Engineer: This site poses a problem of mixed charge. Basic side chains line the strands, an acidic loop sits beside them, and a helix end offers polar side chains and backbone groups. A binder has to answer all three at once. The target is a DUF1905 domain-containing protein from Erysipelotrichales, and the binder is an antibody Fv with a heavy and a light chain, each numbered sequentially from its first residue.
Target sequence: MIYTFTENLYRQGNRYFIRIPFNVWETCNQKGMLPVRVTVEDTVFECKLISKGAGTYFIPVSKAVVQQLNSEVSYLFRLKSSVN
Starting design, heavy and light chains: VH: QVQLTESGPGLVAPSQSLSITCTVSGFSLTRYNVHWVRQPPGKGLEWLVVIYRGGTADYNSALKSRLSISKDNSKSQVFLKMNSLQTDDTAMYYCARKQSNNYWGQGTTLTVSS VL: DIELTQSPATLSVTPGDSVSLSCRASQSIGDDLHWYQQKSHESPRLLIKYESILESGIPSRFSGSGSGTDFTLSINSVETEDFGMYFCQQLGIESLTFGGGTKLEIK

Predicted structure:
């Protein structure tokens, strides 16, 4: 399944992440450690989502990826499962 | 208006180095990435490299040992260098911006001939 | 590296025919696949982004579909201006590749 959404990049200290704007447990019927492939603009990366409980998840974004993006406000994300 | 314009030497001898320049207007190199793509005569498209807004780059793995890319943000110029040219490097060379909208230059022809 | 195989290499048609062009990836790439058109002596033009999203200004006779490894560009009722080369392109981690292309030519 491919999920698309527009969100802002957040910075907390030296870390960057994006909040997934839907409940992952309800929408994706998945829990636990979630490996994903993320596409934004002409950049693709893989990561494991960060759970904050109750189906709330965040995408961790490396500084290197941030330097590839053309906007500092909001981005259209294409999220898809990274099969093992 | 967004515009990319390639410029280069046209003709180069084998074993020499290529230097080509992409001059951009209508956008900032501090916000957008620039790609290089080549096309040998009568053949398909081959992606070469991207230089990111932050200054890092990713290269086509088959050509990485011969390619380097840099830019001067204040001059709105991107510089591609390719070493050890051979006749099969003869191609049209394009620079492109592929973010938000897709813009390509007109291309510049490189002929590698003895 | 991900390989893209386009078929057929050449497709000869009469204006008004409907056609499908194939692009196959060596491994799953989700919807990270773009389609380009290139007319003679011109720069490439983006037609379809992310498998199925029509680029602004592209006629609705063009469409894209696929399933992670098998992708199709369809042209309903080919017009004379549609003849030329068609390339698929994947977006990968730290890399991009183009398919070998399909030539759409007049029969």
């Amino acid at each position: 399944m491919i999920y698309t959404f527009t969100e802002n990049l957040y910075r907390q200290g030296n870390r960057y992440f994006i909040r997934i704007p839907f409940n992952v447990w309800e929408t994706c019927n998945q829990k636990g450690m979630l490996p994903v492939r993320v596409t934004v603009e002409d950049t693709v990366f893989e990561c494991k989502l960060i759970s904050k409980g109750a189906g709330t998840y965040f995408i961790p974004v490396s500084k290197a990826v941030v330097q590839q993006l053309n906007s500092e406000v909001s981005y259209l994300f294409r999220l898809k499962s990274s099969v093992n | 208006q967004v515009q990319l314009t390639e410029s280069g030497p046209g003709l180069v001898a084998p074993s020499q180095s290529l230097s080509i320049t992409c001059t951009v207007s209508g956008f900032s190199l501090t916000r957008y990435n620039v790609h290089w793509v080549r096309q040998p005569p009568g053949k398909g498209l081959e992606w070469l490299v991207v230089i990111y807004r932050g200054g890092t780059a990713d290269y086509n793995s088959a050509l990485k040992s011969r390619l380097s890319i840099s830019k001067d943000n204040s001059k709105s110029q991107v510089f591609l260098k390719m070493n050890s040219l051979q006749t099969d490097d003869t191609a049209m060379y394009y620079c492109a911006r592929k973010q938000s909208n897709n813009y390509w230059g007109q291309g510049t022809t490189l002929t590698v001939s003895s | 590296d991900i390989e893209l195989t386009q078929s057929p290499a050449t497709l000869s048609v009469t204006p008004g025919d409907s056609v499908s062009l194939s692009c196959r990836a060596s491994q799953s790439i989700g919807d990270d696949l773009h389609w380009y058109q290139q007319k003679s002596h011109e720069s490439p033009r983006l037609l379809i982004k992310y498998e199925s999203i029509l680029e602004s200004g592209i006629p609705s006779r063009f469409s894209g579909s696929g399933s992670g490894t098998d992708f199709t560009l369809s042209i309903n009722s080919v017009e004379t201006e549609d003849f030329g080369m068609y390339f698929c392109q994947q977006l990968g981690i730290e890399s991009l590749t183009f398919g070998g292309g399909t030539k759409l030519e007049i029969k």

Analyst: One caution first: every structure and every verdict on binding here is computed, and nothing is measured in a laboratory. The starting design is the first current lead.

Engineer: Do heavy-chain arginine 53 to phenylalanine and light-chain leucine 91 to alanine, together, make the binder stick better to the target?

Analyst: No, binding is predicted to be much worse, so the current lead stays. In it, heavy Arg53, in the second heavy loop, hydrogen-bonds through its side chain to the backbone of target Val66 and Leu69 and packs against target Gln67, Leu69 and Asn70. Light Leu91, in the third light loop, gives a backbone hydrogen bond to target Arg37. The variant has no reliable modelled placement. Phenylalanine cannot make arginine's hydrogen bonds, a likely factor, though the pair is not separated.

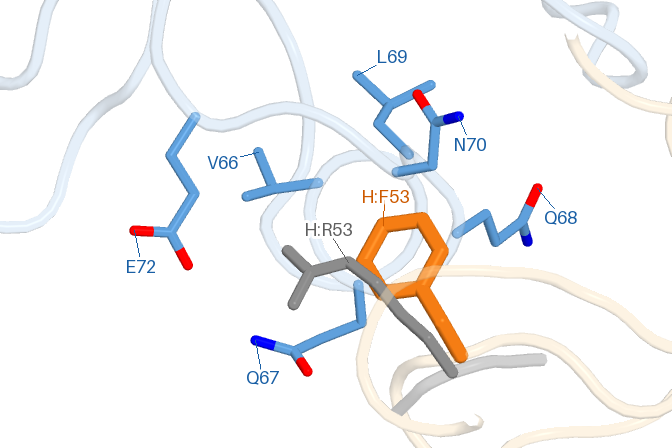
Heavy-chain arginine 53 to phenylalanine, old side chain gray and new one orange, laid onto the earlier design's pose beside target Val66, Gln67, Gln68, Leu69, Asn70 and Glu72 in blue. Throughout, dashed lines are the polar contacts of just the one model drawn; the text counts only contacts that most of the models share.

Engineer: Does combining heavy-chain arginine 31 to glutamine with asparagine 33 to leucine, both in the first heavy loop, reduce binding?

Analyst: Yes, by a wide margin in the predictions, and neither mutation is kept. Heavy Asn33 hydrogen-bonds to target Asp42 and, through its side chain, to the backbone of target Gln68. Heavy Arg31 only grazes target Leu69 and Asn70. The model finds no dependable pose for the variant. My inference is that leucine, being nonpolar, leaves those polar partners unanswered.

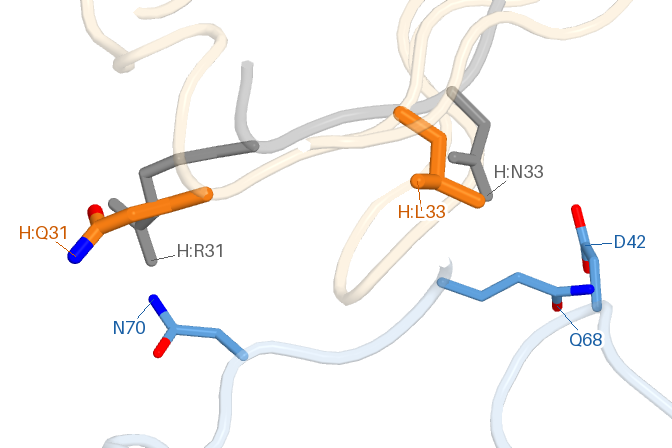
Heavy-chain asparagine 33 to leucine and arginine 31 to glutamine, with target Asp42, Gln68 and Asn70.

Engineer: Is a triple variant bad news for binding: heavy-chain arginine 31 to glutamate, light-chain tyrosine 50 to threonine and light-chain isoleucine 53 to alanine?

Analyst: It is bad news, with binding expected to be far weaker; the lead is unchanged. Light Tyr50, in the second light loop, packs on target Thr39 and Arg78, and its side chain hydrogen-bonds to the backbone of target Glu41. Heavy Arg31 and light Ile53 have only slight contacts. No clear placement survives in the model. Threonine probably lacks the size and aromatic surface to replace tyrosine, but three mutations share the result.

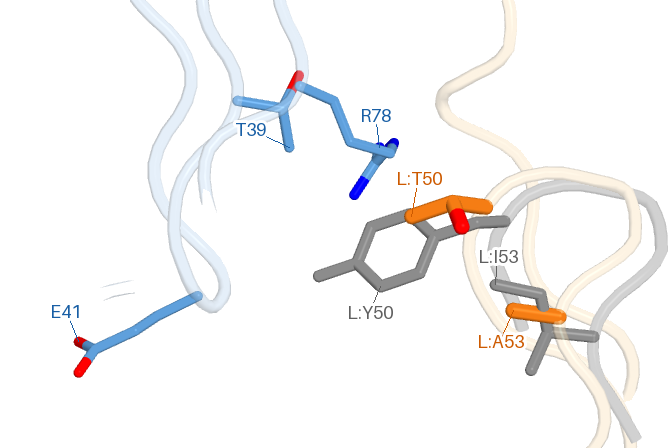
Light-chain tyrosine 50 to threonine and isoleucine 53 to alanine, with target Thr39, Glu41 and Arg78.

Engineer: Is binding preserved when heavy-chain asparagine 33 becomes isoleucine, heavy-chain tyrosine 52 becomes arginine and light-chain tyrosine 50 becomes asparagine?

Analyst: No, it is predicted to be sharply reduced, and the design is set aside. The lead's heavy Asn33 bonds to target Asp42 and the Gln68 backbone, heavy Tyr52 packs on target Gln68, and light Tyr50 covers target Thr39 and Arg78 while bonding to the Glu41 backbone. The modelled variant settles nowhere convincing. Isoleucine cannot supply asparagine's side-chain hydrogen bonds, which plausibly contributes; the trio cannot be untangled.

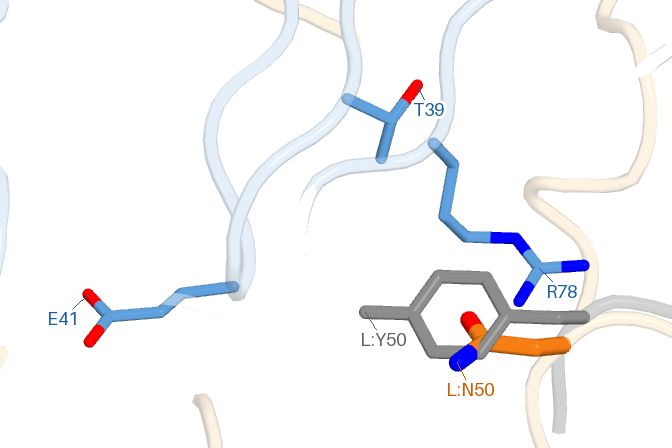
Light-chain tyrosine 50 to asparagine, laid onto the earlier design's pose, with target Thr39, Glu41 and Arg78.

Engineer: Next come heavy-chain glycine 54 to alanine, heavy-chain serine 100 to alanine and light-chain glycine 92 to asparagine. Does this design bind more tightly or more loosely than the current lead?

Analyst: Much more loosely, according to the predictions, so the lead holds its place. Heavy Gly54 shares a backbone-to-backbone hydrogen bond with target Gln67, heavy Ser100 in the third heavy loop hydrogen-bonds to target Asn70, and light Gly92 lightly touches target Arg37 and Val44. The variant's pose is too uncertain to read. Both glycines gain side chains, so crowding is one possible reason, but no single mutation can be blamed.

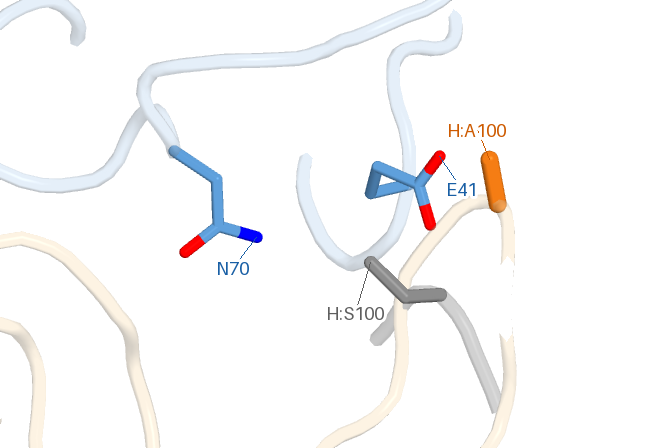
Heavy-chain serine 100 to alanine, with target Glu41 and Asn70.

Engineer: Do heavy-chain tyrosine 52 to histidine and light-chain leucine 91 to isoleucine make the binder stick better?

Analyst: No, binding is computed to be much worse, and both mutations are dropped. In the lead, heavy Tyr52 packs on target Gln68, and light Leu91 reaches target Arg37 through its backbone. The variant yields no trustworthy interface. These are fairly modest substitutions, and the lead's contacts do not explain so large a loss.

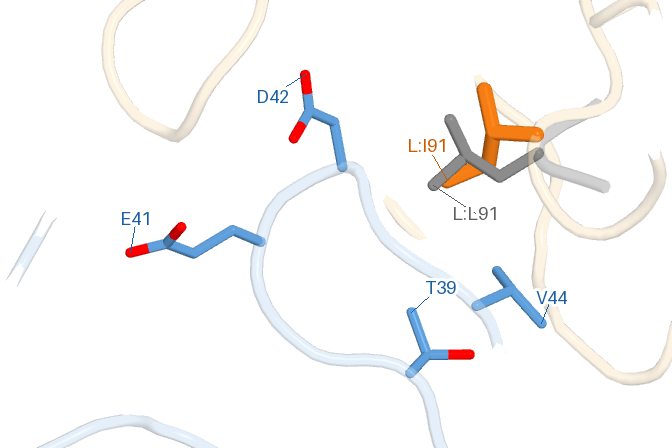
Light-chain leucine 91 to isoleucine, laid onto the earlier design's pose, with target Thr39, Glu41, Asp42 and Val44.

Engineer: Does heavy-chain tyrosine 52 to histidine reduce binding when it comes with two mutations in the first light loop, glycine 30 to tryptophan and aspartate 31 to glutamate?

Analyst: No, the combination is predicted to increase it, and this design becomes the current lead. Heavy His52 still packs on target Gln68. Light Gly30 barely meets the target, whereas Trp30 packs on target Arg37, Lys80, Ser81 and Ser82. Light Glu31 keeps the salt bridges to target Arg78 and Lys80 that Asp31 makes, and packs on both as well as on Ile2. Extra coverage by the large tryptophan probably helps, though credit belongs to the trio. Light His34 also gains a hydrogen bond to target Asp42, and light Leu91 now packs there.

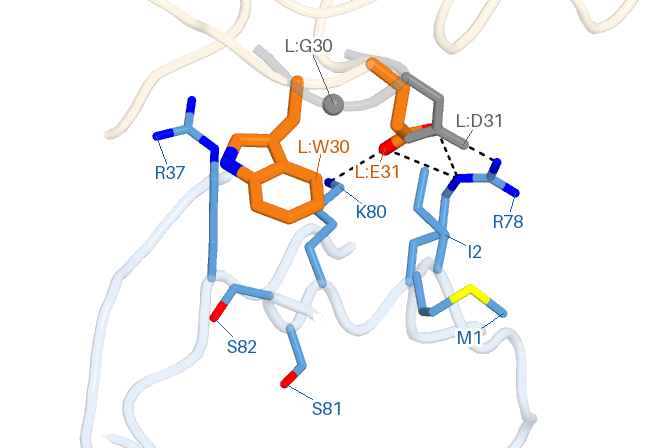
Light-chain aspartate 31 to glutamate and glycine 30 to tryptophan, with target Met1, Ile2, Arg37, Arg78, Lys80, Ser81 and Ser82.

Engineer: On that lead, is it bad news for binding if heavy-chain aspartate 58 and light-chain aspartate 32 both become asparagine?

Analyst: Yes, severely so in the predictions, and the lead keeps both aspartates. Light Asp32 forms salt bridges with target Arg37 and Lys80, hydrogen-bonds to target Thr39, and packs on Thr39 and Val44. Heavy Asp58 hydrogen-bonds to target Gln68. The variant loses any well-defined pose. Asparagine is similar in size but uncharged, so the missing charge opposite two basic residues is a reasonable suspect.

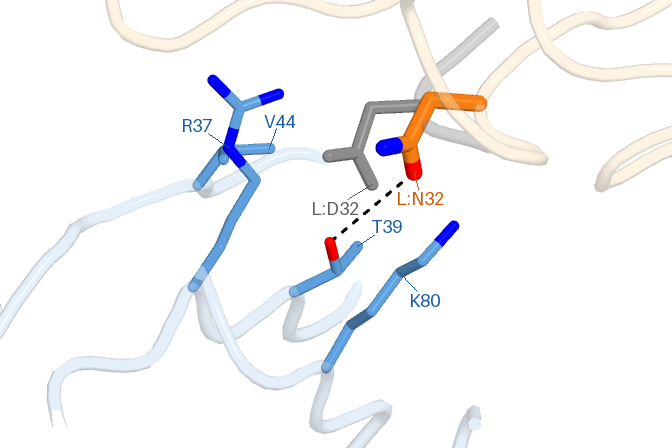
Light-chain aspartate 32 to asparagine, with target Arg37, Thr39, Val44 and Lys80.

Engineer: Is binding preserved with three changes to glycine, at heavy-chain arginine 53, heavy-chain serine 100 and light-chain leucine 91?

Analyst: No, it is expected to fall drastically, and the lead does not change. Heavy Arg53 bonds to the backbone of target Val66 and Leu69 and packs on Leu69, Asn70 and Ser71. Heavy Ser100 only brushes target Asn70, and light Leu91 packs on target Asp42. The model cannot place the variant firmly. Glycine has no side chain to make such contacts, the likeliest reason, with the three shares unknown.

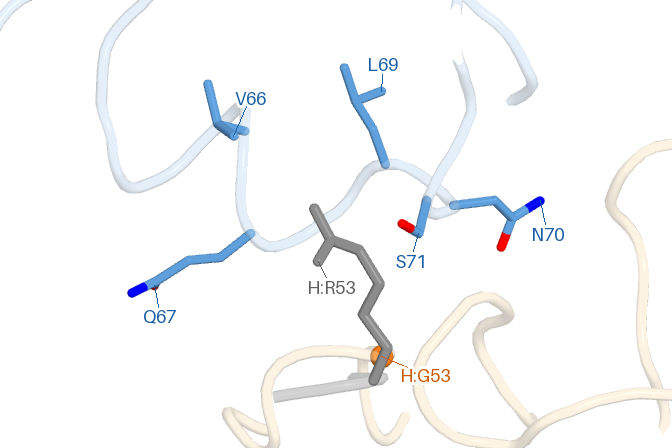
Heavy-chain arginine 53 to glycine, laid onto the earlier design's pose, with target Val66, Gln67, Leu69, Asn70 and Ser71.

Engineer: Does the design with heavy-chain arginine 53 to lysine and light-chain isoleucine 29 to threonine bind more tightly or more loosely than the current lead?

Analyst: Neither; it is predicted to bind about as well, and the lead is retained without these mutations. Heavy Lys53 keeps the side-chain hydrogen bonds to the backbone of target Val66 and Leu69, packs on Gln67 and Leu69, and adds a bond to Ser71. Light Ile29's faint contact with target Arg37 disappears. Elsewhere, light Glu31 loses its salt bridge to target Arg78, while heavy His35 gains a hydrogen bond to target Asp42. Lysine, also long and positive, seems able to stand in for arginine.

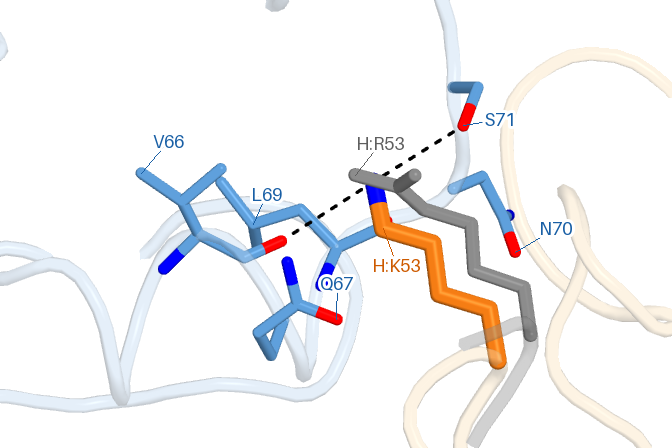
Heavy-chain arginine 53 to lysine, with target Val66, Gln67, Leu69, Asn70 and Ser71.

Engineer: Do heavy-chain aspartate 58 to glutamine and light-chain aspartate 32 to leucine make the binder stick better?

Analyst: No, they are predicted to make binding worse, and the lead stands. Light Leu32 keeps only its packing on target Thr39; the salt bridges to target Arg37 and Lys80 and the hydrogen bond to Thr39 are gone. Heavy Gln58 no longer holds target Gln68. Leucine offers no charge to the basic residues, which probably matters, but the loss at heavy 58 is mixed in.

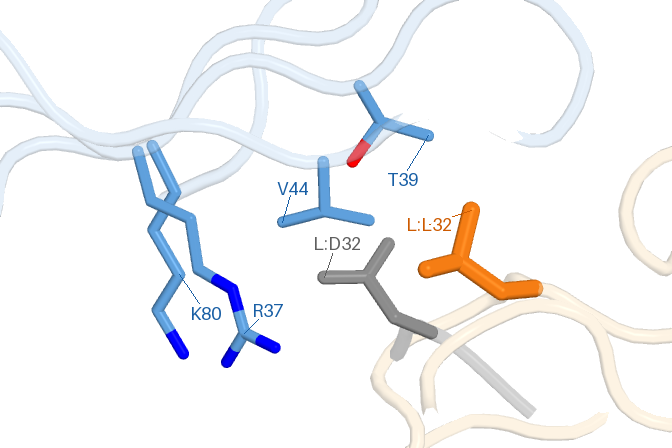
Light-chain aspartate 32 to leucine, with target Arg37, Thr39, Val44 and Lys80.

Engineer: Does a light-chain triple, glutamate 31 to asparagine, aspartate 32 to valine and leucine 91 to isoleucine, reduce binding?

Analyst: Yes, it is predicted to cut binding heavily, so none of the three is adopted. The lead's Glu31 pairs with target Arg78 and Lys80 and also packs on Ile2, Asp32 pairs with target Arg37 and Lys80, and Leu91 packs on target Asp42. No stable arrangement emerges for the variant. Removing two neighboring negative charges from a basic surface is the probable reason.

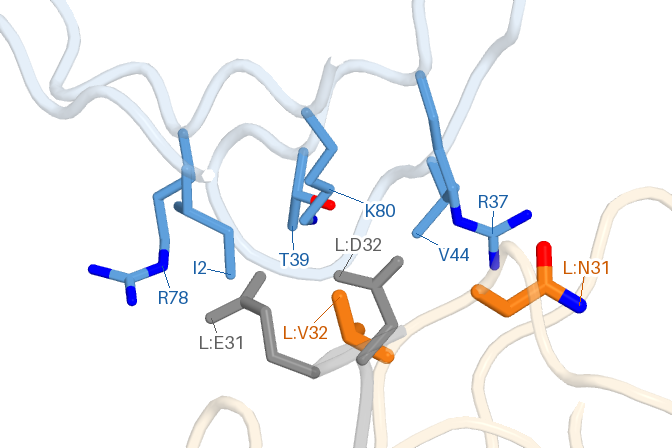
Light-chain glutamate 31 to asparagine and aspartate 32 to valine, laid onto the earlier design's pose, with target Ile2, Arg37, Thr39, Val44, Arg78 and Lys80.

Engineer: Are heavy-chain threonine 56 to isoleucine and light-chain glycine 92 to arginine bad news for binding?

Analyst: They are, with a large predicted loss, and the lead remains as it is. Heavy Thr56 lies close to target Gln67 with little contact, and light Gly92 skims target Asp42, Thr43 and Val44. The variant's modelled pose cannot be trusted. Arginine is far bulkier than glycine, so crowding is a tentative explanation, not isolated from the change at heavy 56.

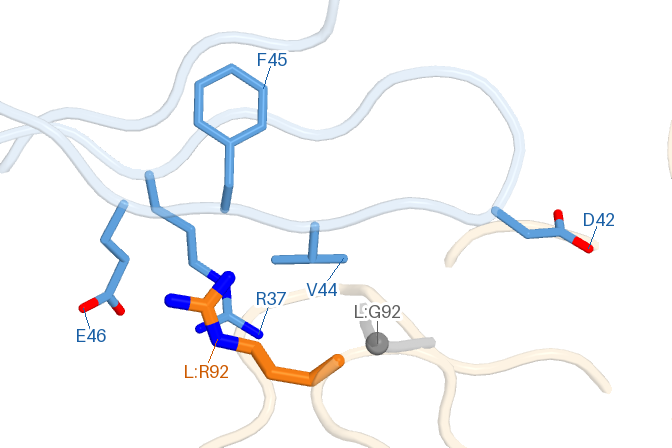
Light-chain glycine 92 to arginine, laid onto the earlier design's pose, with target Arg37, Asp42, Val44, Phe45 and Glu46.

Engineer: Is binding preserved with heavy-chain arginine 53 to asparagine and light-chain isoleucine 93 to serine?

Analyst: No, the predictions show it greatly reduced, and neither mutation is carried forward. Heavy Arg53 holds the backbone of target Val66 and Leu69, and light Ile93 packs on target Gln68. The variant gives no interface worth interpreting. Asparagine is polar but shorter than arginine, so it may not reach the same groups; serine's smaller surface could also contribute.

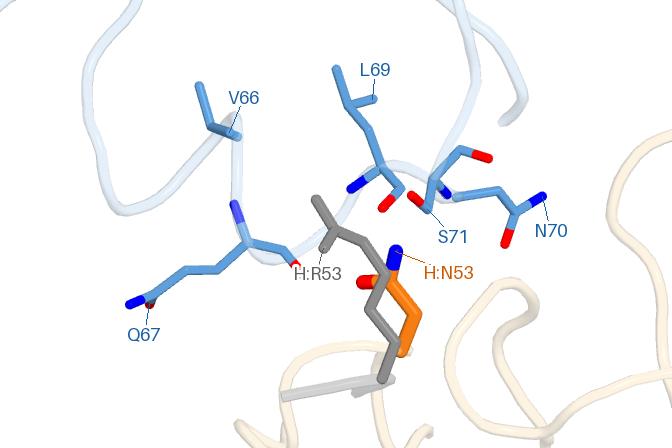
Heavy-chain arginine 53 to asparagine, laid onto the earlier design's pose, with target Val66, Gln67, Leu69, Asn70 and Ser71.

Engineer: With heavy-chain tyrosine 32 to histidine and asparagine 33 to aspartate, is binding tighter or looser than in the current lead?

Analyst: Far looser, by prediction, and the lead is kept. Heavy Tyr32 packs on target Asn70, and heavy Asn33 uses its side chain to bond to the backbone of target Gln68. The model reaches no firm placement for the variant. Aspartate adds a negative charge in a region that also holds target Asp42, so repulsion is a plausible reason, with histidine 32 a possible contributor.

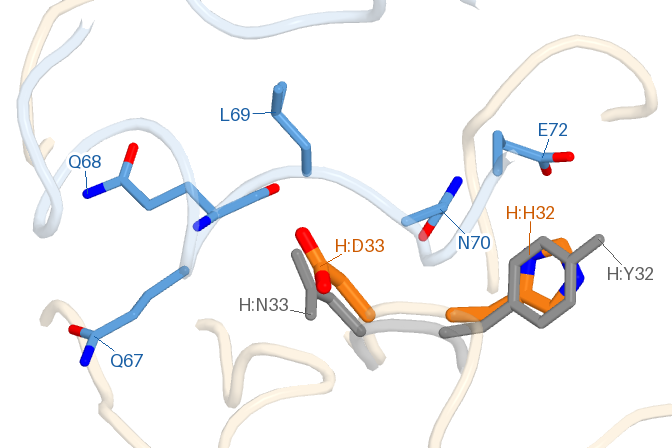
Heavy-chain asparagine 33 to aspartate and tyrosine 32 to histidine, laid onto the earlier design's pose, with target Gln67, Gln68, Leu69, Asn70 and Glu72.

Engineer: Do light-chain leucine 91 to isoleucine and glutamate 94 to lysine make the binder stick better?

Analyst: Yes, binding is predicted to improve, and this design is the new current lead. Light Ile91 packs on target Asp42 just as Leu91 does, and residue 94 has no steady target contact before or after. Light Tyr50 gains packing on target Leu76, and light Gly92 gains a backbone hydrogen bond to target Arg37. Against that, heavy Arg53, light Trp30 and light Glu31 each lose some packing. These mixed changes do not clearly explain the gain.

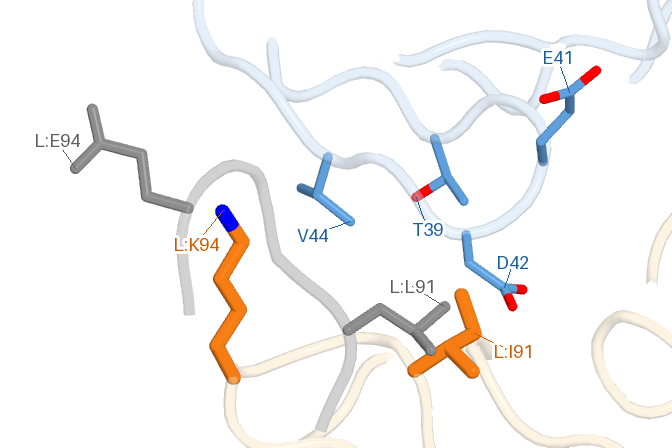
Light-chain leucine 91 to isoleucine and glutamate 94 to lysine, with target Thr39, Glu41, Asp42 and Val44.

Engineer: Does pairing heavy-chain lysine 98 to asparagine with serine 100 to arginine, both in the third heavy loop, reduce binding?

Analyst: Yes, the predicted loss is large, and the lead keeps Lys98 and Ser100. Heavy Lys98 forms a salt bridge with target Asp42, whereas Asn98 has only a faint contact there. Heavy Ser100 just touches target Glu72; Arg100 instead makes a backbone hydrogen bond to target Glu41. Heavy Asn33 and His35 gain hydrogen bonds to target Asp42, but heavy Tyr32 loses one to target Glu72. Losing lysine's charge opposite Asp42 is the likeliest reason, though not a proven one.

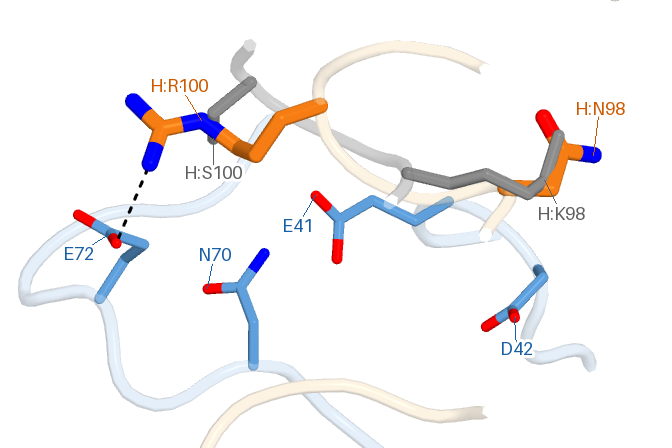
Heavy-chain serine 100 to arginine and lysine 98 to asparagine, with target Glu41, Asp42, Asn70 and Glu72.

Engineer: Is heavy-chain serine 100 to arginine bad news when it is joined by light-chain leucine 96 to histidine, with heavy Lys98 in place?

Analyst: No, it is good news: binding is predicted to improve, and this design takes over as the lead. Heavy Arg100 packs on target Glu41, forms a salt bridge with it, and bonds through its side chain to the backbone of target Ser74. Light residue 96 barely meets target Asp42 either way. Heavy Asn33 and His35 gain hydrogen bonds to Asp42, while heavy Arg31 gives up its contacts with target Ser71. Opposite charges at Arg100 and Glu41 offer a sensible reason, although histidine 96 is not ruled out.

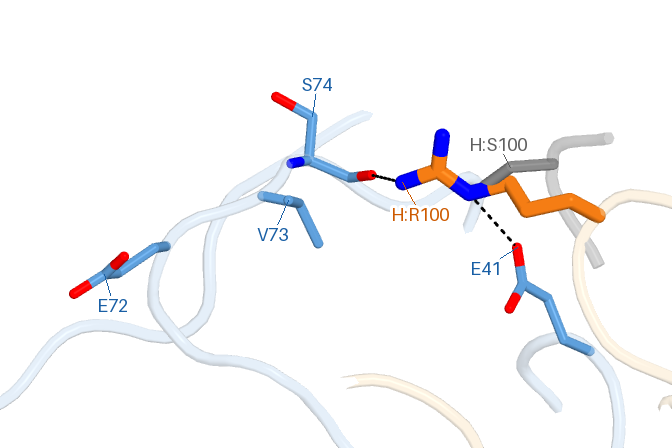
Heavy-chain serine 100 to arginine, with target Glu41, Glu72, Val73 and Ser74.

Engineer: Which design is best overall, and what separates it from the start?

Analyst: That last one, predicted to bind far better than the starting design. It carries histidine 52 and arginine 100 in the heavy chain, and tryptophan 30, glutamate 31, isoleucine 91, lysine 94 and histidine 96 in the light chain.
Best design, heavy and light chains: VH: QVQLTESGPGLVAPSQSLSITCTVSGFSLTRYNVHWVRQPPGKGLEWLVVIHRGGTADYNSALKSRLSISKDNSKSQVFLKMNSLQTDDTAMYYCARKQRNNYWGQGTTLTVSS VL: DIELTQSPATLSVTPGDSVSLSCRASQSIWEDLHWYQQKSHESPRLLIKYESILESGIPSRFSGSGSGTDFTLSINSVETEDFGMYFCQQIGIKSHTFGGGTKLEIK

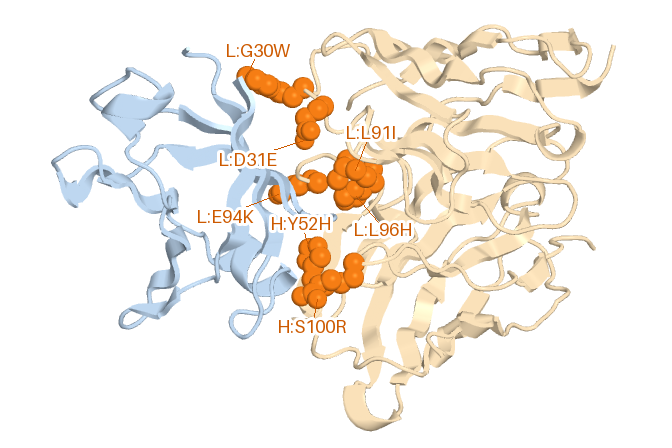
The whole final complex, target pale blue and binder pale orange, with the side chains that differ from the start as orange spheres.

Engineer: What does this target want from a binder?

Analyst: The predictions favor matching each patch with its opposite. Against the basic strands, keep acids at light 31 and 32, facing target Arg37, Arg78 and Lys80; every design that neutralizes Asp32 is predicted to lose binding, always alongside other mutations. A large aromatic at light 30 and tyrosine at light 50 add cover.

Against the acidic loop, positive charge suits heavy 100, where arginine meets Glu41, but only the design that retains Lys98 gains. At heavy 33, asparagine serves Asp42 and the Gln68 backbone; leucine, isoleucine and aspartate all appear in much weaker designs.

At the helix end, heavy 53 wants a long, positive side chain that can hydrogen-bond to backbone. Lysine roughly holds binding, while phenylalanine, glycine and asparagine accompany large losses. Avoid adding a side chain at light Gly92, and be wary of trimming light Ile93.

Some positions depend on context. Histidine at heavy 52 and isoleucine at light 91 appear in both weaker and stronger designs. Since no mutation is tested alone, each of these lessons is a lead to follow, not a settled rule.